Nanobody variants against a short-chain dehydrogenase

The target is a short-chain dehydrogenase from Mesangiospermae, possibly one domain of it.

Target sequence: MRGHNSMENQGKKVLLTSNGDEISINIAYHLAQRGCRLVLMGNEGQLRSAADKIKGSLSGVVSVEVVGLDMEEESEAVFDDAVEKARRVLGNLDAFVNCYSYEGELTD

Starting nanobody, numbered sequentially like the target: EVQLVESGGGLVQAGGSLRLSCAASGSFTSLSINRWYRQAPGKQRELVASIRFAGRKYYVDSVKGRFTISRDNAENTLYLQMNSLKPEDTAVYYCWDRKNILSRDSYWGQGTQVTVSS

The predicted pose of the binder on its target:
């Protein structure tokens, strides 16, 4: 039985990849406002600033964490480390929101 | 639970080509991470190629330019095109799937043998 009780809605776990742009941060704000537990992945400095602003703008307990990852990183080991950091924060993932665009994506 | 079945392995002469397929019983999605690994006799299983979220592809140096990983989400099939094969590529090749990039759940196929003779 699936319900919308407080345990199921205890903050859907969301990974959001971002360039740090205004649109992606606004999406993160809305998700945090709805009680989601967020990890923002991308440029660590930009996203920590954004996470701080989101936490400062919202009343109550919000969970917005940052995992740095150069989204163009070629090393699979470095990529796996970032994913593991996100897992340690979130445990599992209920949704993935990709707000980052790779240069040259046309071939994939 | 996902079942993965590899096919397309075999014996090939050095310089030859093979295309490996991995059929999944479940769906691949944009959340999925898919990889090919290989294990030569007496060695540890090693990464060969990966597709990350958003379709980004990565290869170990020893296969760059020779191997191509691809995924057909409509057919739930992962591929590895192997060109310019070398005897050093001889191994059992394994398909690997993680449906959700943060999930602990990952699945291995049973493997397909690739043998490259000189």
């Amino acid at each position: 039985m699936r319900g919308h009780n407080s345990m199921e809605n205890q903050g859907k776990k969301v990974l959001l990849t971002s360039n740090g742009d205004e649109i992606s941060i606004n999406i993160a704000y809305h998700l945090a406002q709805r009680g989601c537990r967020l990890v923002l992945m991308g440029n660590e400095g930009q996203l920590r600033s954004a996470a701080d602003k989101i936490k400062g703008s919202l009343s109550g307990v919000v969970s917005v964490e940052v995992v740095g990852l150069d989204m163009e990183e070629e090393s699979e080991a470095v990529f796996d480390d970032a994913v593991e950091k996100a897992r340690r924060v979130l445990g599992n993932l209920d949704a993935f929101v990709n707000c980052y665009s790779y240069e040259g994506e046309l071939t994939d | 639970e996902v079942q993965l079945v590899e096919s397309g392995g075999g014996l090939v002469q050095a310089g030859g080509s093979l295309r490996l397929s991995c059929a999944a019983s479940g769906s691949f999605t944009s959340l999925s991470i898919n990889r090919w690994y290989r294990q030569a006799p007496g060695k540890q299983r090693e990464l060969v190629a990966s597709i990350r979220f958003a379709g980004r592809k990565y290869y170990v140096d020893s296969v760059k330019g020779r191997f191509t990983i691809s995924r057909d989400n409509a057919e739930n099939t992962l591929y590895l095109q192997m060109n310019s094969l070398k005897p050093e590529d001889t191994a059992v090749y394994y398909c690997w799937d993680r449906k959700n990039i943060l999930s602990r759940d990952s699945y291995w196929g049973q493997g397909t043998q690739v043998t490259v003779s000189s």

All structures and binding outcomes here are computed predictions, not measurements.

1. Q: With the starting nanobody as the template, would the binder bind better or worse after S30Q/I33E/Y58D?

A: Far worse, by prediction, and the variant cannot be placed reliably. In the template, CDR1's S30 grazes target F96, I33 lies against target F79, and CDR2's Y58 meets target E74. Putting acids beside a phenyl ring and a glutamate is plausibly unfavorable. The template stays.

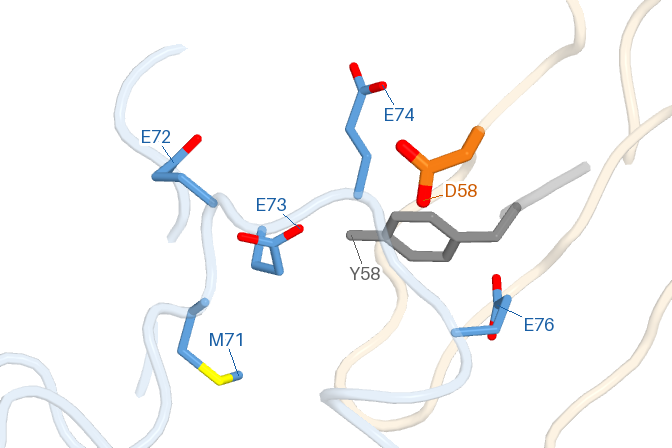
Y58D near target E73, E74 and E76, with the old side chain gray, the new one orange and target residues blue. These views use one predicted model apiece and draw its polar contacts as dashes; the description keeps to bonds found in a majority of the models.

2. Q: Would the R35N/G55D/R98Y variant hurt the binder's grip on the target?

A: Yes, predicted binding weakens sharply, leaving no dependable pose. CDR2's G55 has no regular partner, and replacing CDR3's R98 removes a like charge near target R87. The likelier cost is losing R35's salt bridges from CDR1 to the target's helical E76 and D80.

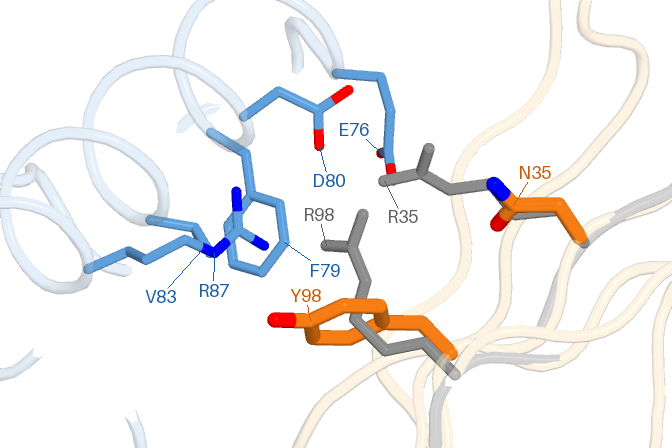
R98Y and R35N, overlaid on the template's pose, near target E76, D80 and R87.

3. Q: Assess whether S50I/R56H/S103Q damages binding to the target.

A: It does; predicted binding suffers, and the pose is uncertain. In the template's CDR2, S50 hydrogen-bonds to target E76 and R56 rests on target Y102, while the backbone of CDR3's S103 bonds to target R87. Isoleucine lacks serine's hydroxyl, which may contribute. The template is unchanged.

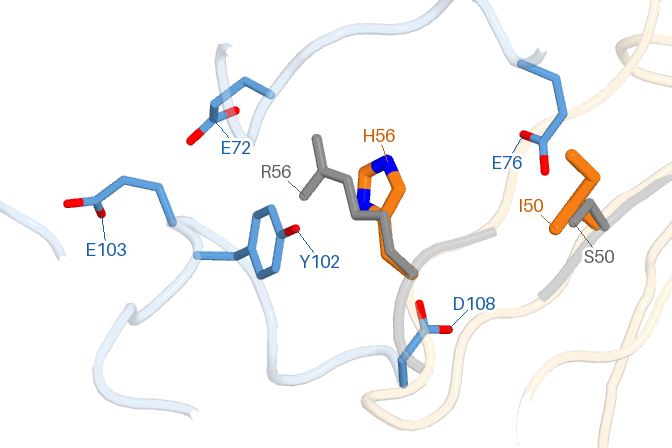
R56H and S50I, overlaid on the template's pose, near target E72, E76 and Y102.

4. Q: Is binding expected to be better or worse after R56F/N100I/R104W?

A: Better, in the model, and this variant becomes the template. As the pose shifts, binder position 56 extends its contact from target Y102 to M71, E72 and Y100. In CDR3, position 100 trades target L93 for the strand residue F96. W104 keeps the old arginine's contact with target R87, adds V83 and L93, and hydrogen-bonds to the G91 backbone. Covering more nonpolar surface probably helps, though the three substitutions share the credit.

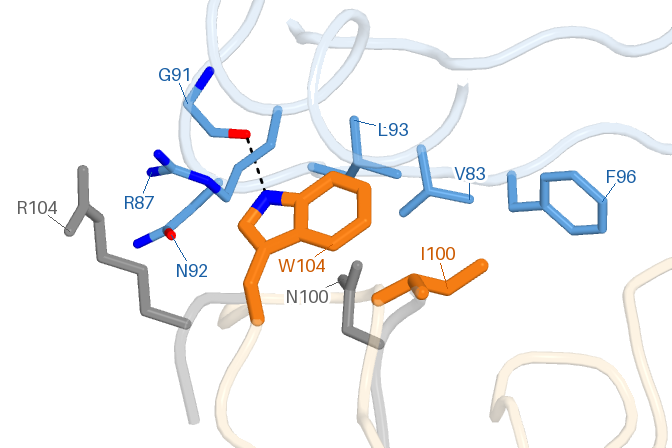
R104W and N100I with target V83, R87, G91, L93 and F96.

5. Q: Would F56R/I100G/W104D loosen the binder's hold?

A: Yes, the modelled hold is much weaker. The pose shifts, and new salt bridges join R56 to target E72 and D104 to target R87. However, position 56 loses target M71 and Y100, G100 leaves target F96, and the tryptophan's contacts with target V83, L93 and G91 vanish. Exposed charge pairs seem a poor exchange for that nonpolar coverage.

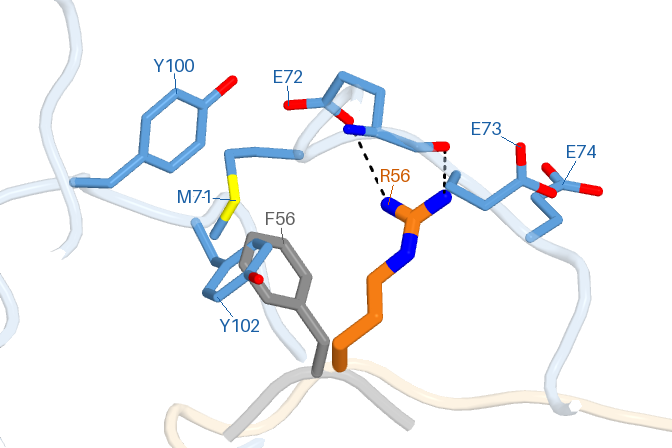
F56R with target M71, E72, Y100 and Y102.

6. Q: Assess whether S50N/F56L/I100V harms binding.

A: It does; predicted binding falls steeply, with no trustworthy placement. Asparagine may not reproduce S50's hydrogen bond to target E76. Leucine and valine remain hydrophobic but offer less surface toward target Y102 and F96, respectively. Any of these could matter.

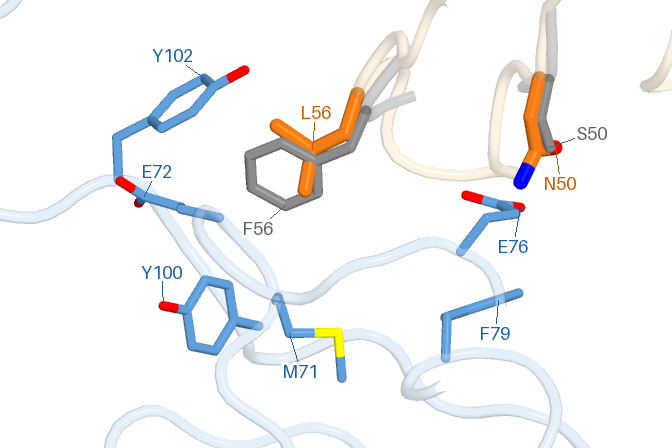
F56L and S50N, overlaid on the template's pose, near target M71, E76 and Y102.

7. Q: Would the binder fare better or worse with S50G/Y58W/I101F?

A: Worse, the prediction suggests. G50 gives up the hydrogen bond to target E76, while W58 stays against E76 and gains a bond to the target's E74 backbone. In CDR3, F101 keeps target A95 and F96 but loses L93. Larger rings apparently do not make up for the losses, and the template is retained.

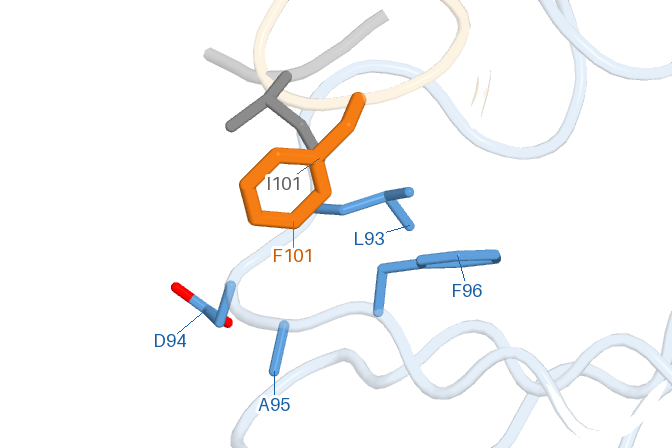
I101F with target L93, A95 and F96.

8. Q: Would the F53G/R98P/S103T variant weaken the binder's grip?

A: Yes, the computed grip is far weaker and the pose unresolved. The template's F53, in CDR2, sits among target L15, M41, F79, V83 and F96, and glycine would leave that hydrophobic patch uncovered. Proline at 98 may also distort CDR3, while S103 only brushes target N92.

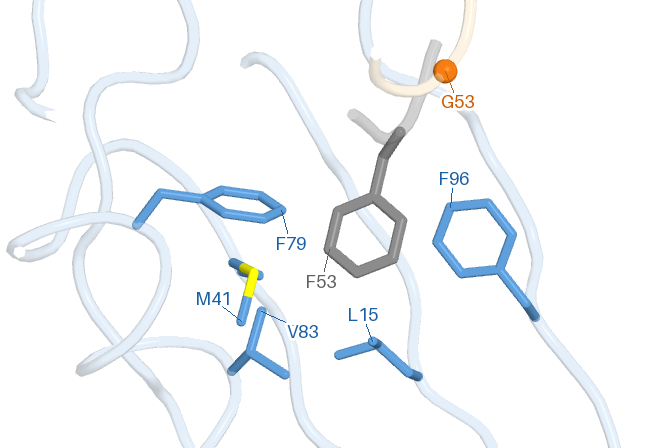
F53G, overlaid on the template's pose, near target L15, M41, F79, V83 and F96.

9. Q: Assess whether F56R/W104R/D105N impairs binding.

A: It does, severely, according to the model, which finds no reliable arrangement. CDR3's D105 has no lasting target contact to lose. The other substitutions restore the starting arginines, removing the rings that cover target Y100 and V83 and placing a positive charge near target R87. These seem the likelier causes.

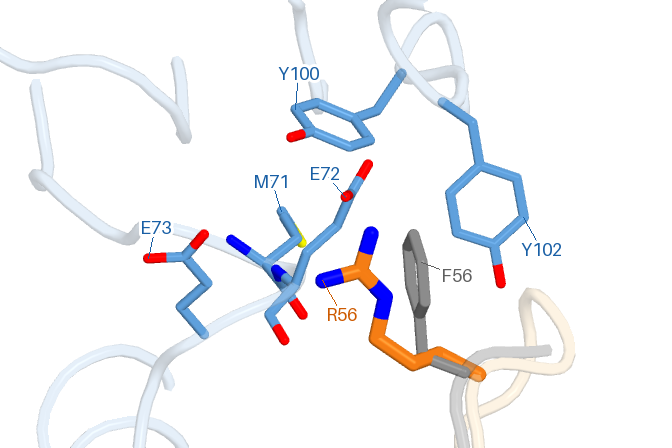
F56R, overlaid on the template's pose, near target M71, E72, Y100 and Y102.

10. Q: Would binding be better or worse after L31G/Y58F/W104R?

A: Much worse, as predicted, with the binding position left unclear. CDR1's L31 makes no consistent contact in this template, and Y58F removes only a hydroxyl from the ring beside target E74 and E76. Losing W104's fit against target V83, R87 and L93 is a reasonable suspect, although glycine could also loosen CDR1.

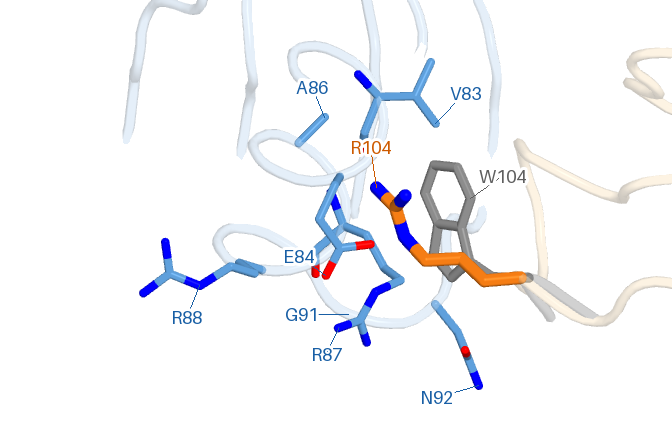
W104R, overlaid on the template's pose, near target V83, R87 and G91.

11. Q: Would S30L/R52F/F53L hurt the binder's hold on the target?

A: Yes, predicted binding drops heavily and no convincing pose emerges. Binder S30 is not regularly engaged, but CDR2's R52 forms a salt bridge with target E76, bonds to the E74 backbone and leans on F79. Phenylalanine can supply neither polar interaction, and leucine at 53 may fill the hydrophobic patch less fully.

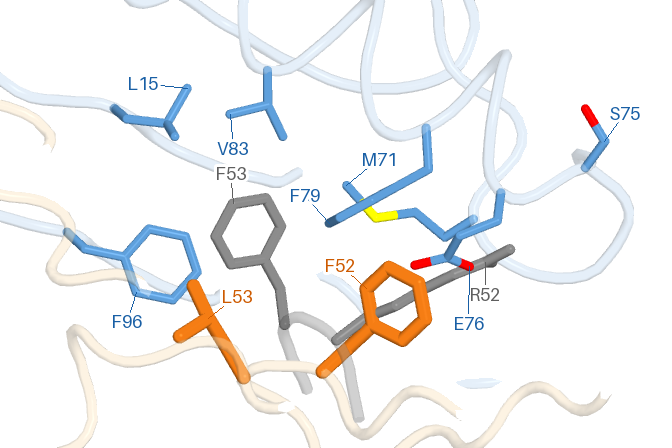
F53L and R52F, overlaid on the template's pose, near target E76, F79, V83 and F96.

12. Q: Assess whether F56I/I101V/W104R damages binding.

A: It does; binding is expected to suffer. I56 retains target M71 and Y100 but loses E72 and Y102. V101 touches target D94 and A95, giving up L93 and F96. R104 preserves the bond to the target's G91 backbone, but loses the tryptophan's packing and brings like charge near R87. A new salt bridge from binder R98 to target E84 appears not to compensate.

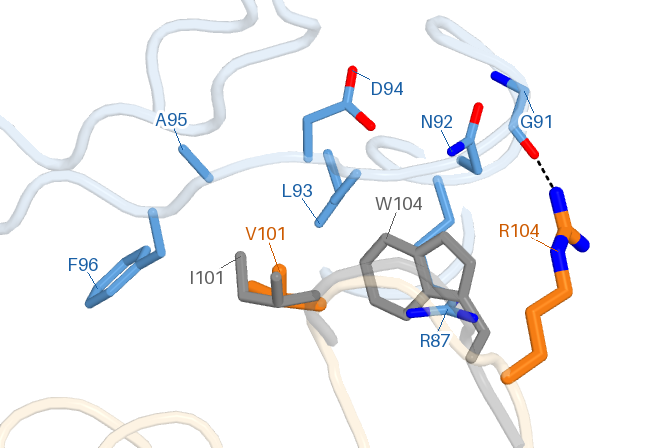
W104R and I101V with target R87, G91, L93, A95 and F96.

13. Q: Would the binder bind better or worse with A54G/F56I/W104R?

A: Worse, in the calculation, so the template stands. CDR2's position 54 skims target N98 either way. I56 keeps target M71, Y100 and Y102 but loses E72, and R104 only grazes target E84 and R87. F56I/W104R is shared with the previous variant, which points toward that pair without separating its members.

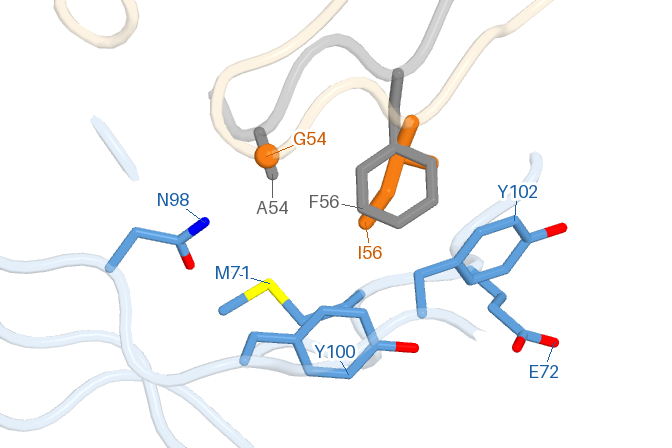
F56I and A54G with target M71, E72, N98, Y100 and Y102.

14. Q: Would the F53S/Y58H/L102F variant cost the binder its grip?

A: Yes, the predicted loss is large and the docking uncertain. Small, polar serine seems ill suited to the patch around target F79 and F96. Histidine changes the ring beside target E74, and phenylalanine might disturb the backbone hydrogen bonds that CDR3's L102 makes with target N92 and L93.

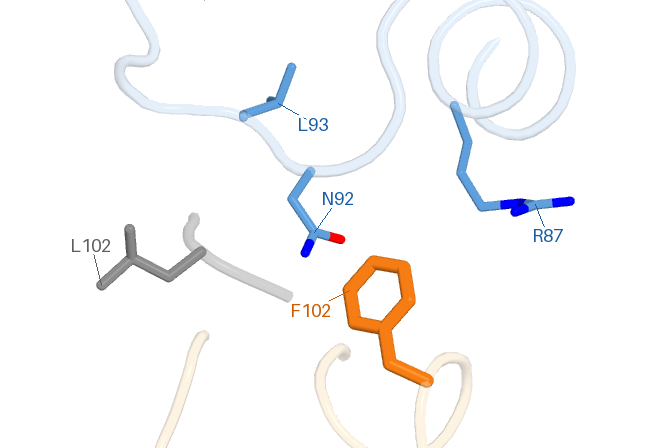
L102F, overlaid on the template's pose, near target R87, N92 and L93.

15. Q: Assess whether R52P/F56I/S103T compromises binding.

A: It does; modelled binding is far poorer, without a settled pose. Proline removes R52's pairing with target E76 and may bend CDR2, while F56I removes the ring beside target Y102. S103 has only a glancing contact with target N92. The other F56I variants keep a pose, making R52P a plausible contributor.

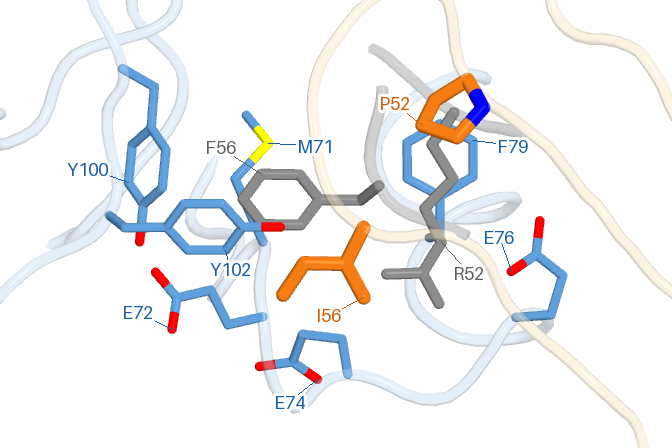
R52P and F56I, overlaid on the template's pose, near target E74, E76, F79 and Y102.

16. Q: Is binding expected to be better or worse after L31N/Y58I/I101V?

A: Better, by prediction, and this variant becomes the template. N31 reaches target F96, where leucine had no steady partner. I58 keeps target E74 but drops E76, and V101 keeps target A95 but drops L93 and F96. Binder F56 also loses target M71 and Y100, and F53 loses L15. With more contacts lost than gained, they do not readily explain the improvement.

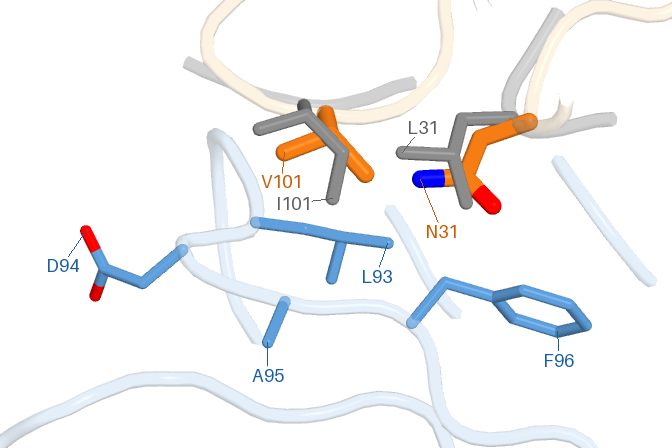
I101V and L31N with target L93, A95 and F96.

17. Q: Would N31M/R35K/F56R hurt the binder's grip?

A: Yes, predicted binding is much weaker. M31 loses target F96, while K35 preserves the salt bridges to target E76 and D80. R56 stays against target Y102 and forms salt bridges with E72 and E105. As in variant 5, added charge pairs accompany a decline, suggesting that a ring suits position 56, though the contacts alone do not account for so large a drop.

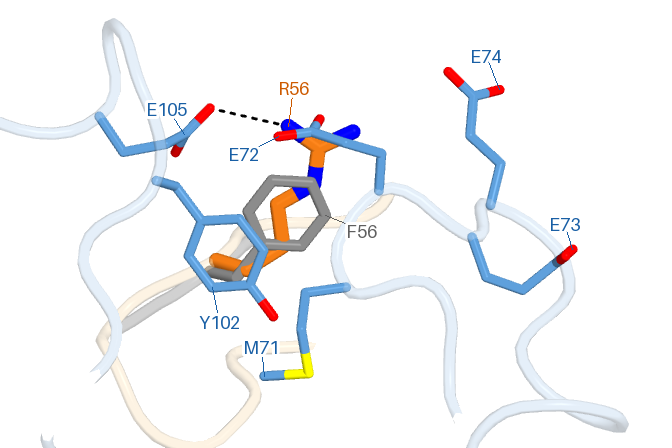
F56R with target E72, Y102 and E105.

18. Q: Assess whether R35Q/G55E/I100V damages binding to the target.

A: It does; computed binding suffers greatly. Q35 hydrogen-bonds to target E76 but forfeits the salt bridges to E76 and D80. E55 loses glycine's light touch on target E105, and V100 no longer reaches target F96. Binder W104 also loses its bond to target G91. Both charge pairing and nonpolar fit probably deteriorate.

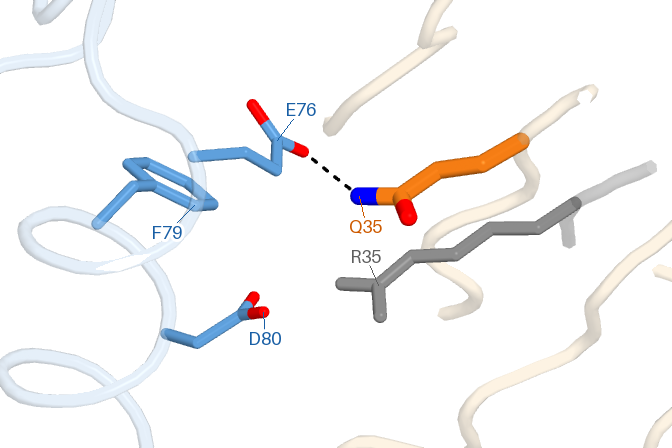
R35Q with target E76, F79 and D80.

The best design overall is variant 16, which carries L31N/R56F/Y58I/N100I/I101V/R104W. It is predicted to bind far better than the starting nanobody, with a moderately confident interface.

Final sequence: EVQLVESGGGLVQAGGSLRLSCAASGSFTSNSINRWYRQAPGKQRELVASIRFAGFKIYVDSVKGRFTISRDNAENTLYLQMNSLKPEDTAVYYCWDRKIVLSWDSYWGQGTQVTVSS

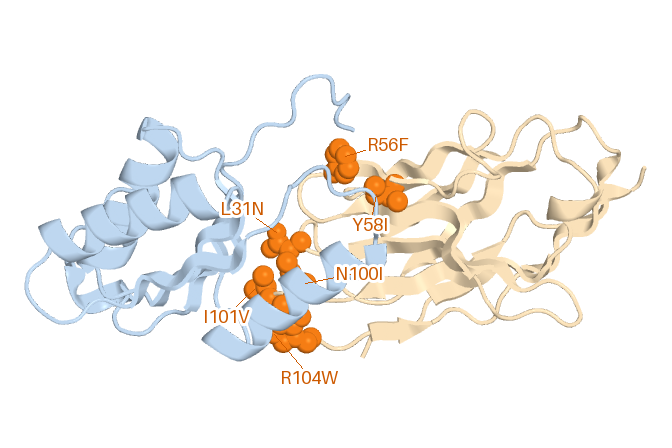
The final complex, with the target pale blue, the binder pale orange and side chains that differ from the start as orange spheres.

Because every variant combines substitutions, preferences at single positions are inferences. The predictions favor arginines at binder positions 35 and 52 and a small hydroxyl at 50, facing the target's acidic E76, with R35 also reaching D80. They favor hydrophobic cover next door: I33 on target F79, F53 on F79, V83 and F96, and I100 on F96. Aromatic rings suit position 56, against target E72 and Y102, and position 104, against target V83, R87 and L93, while L102's backbone bonds to the target's N92 and L93. N31, I58 and V101 are favored as a set.

The predictions argue against removing the charges at 35 and 52, replacing S50, shrinking the side chains at 53 and 100, or trading the rings at 56 and 104 for aliphatic or charged residues, even where new salt bridges form.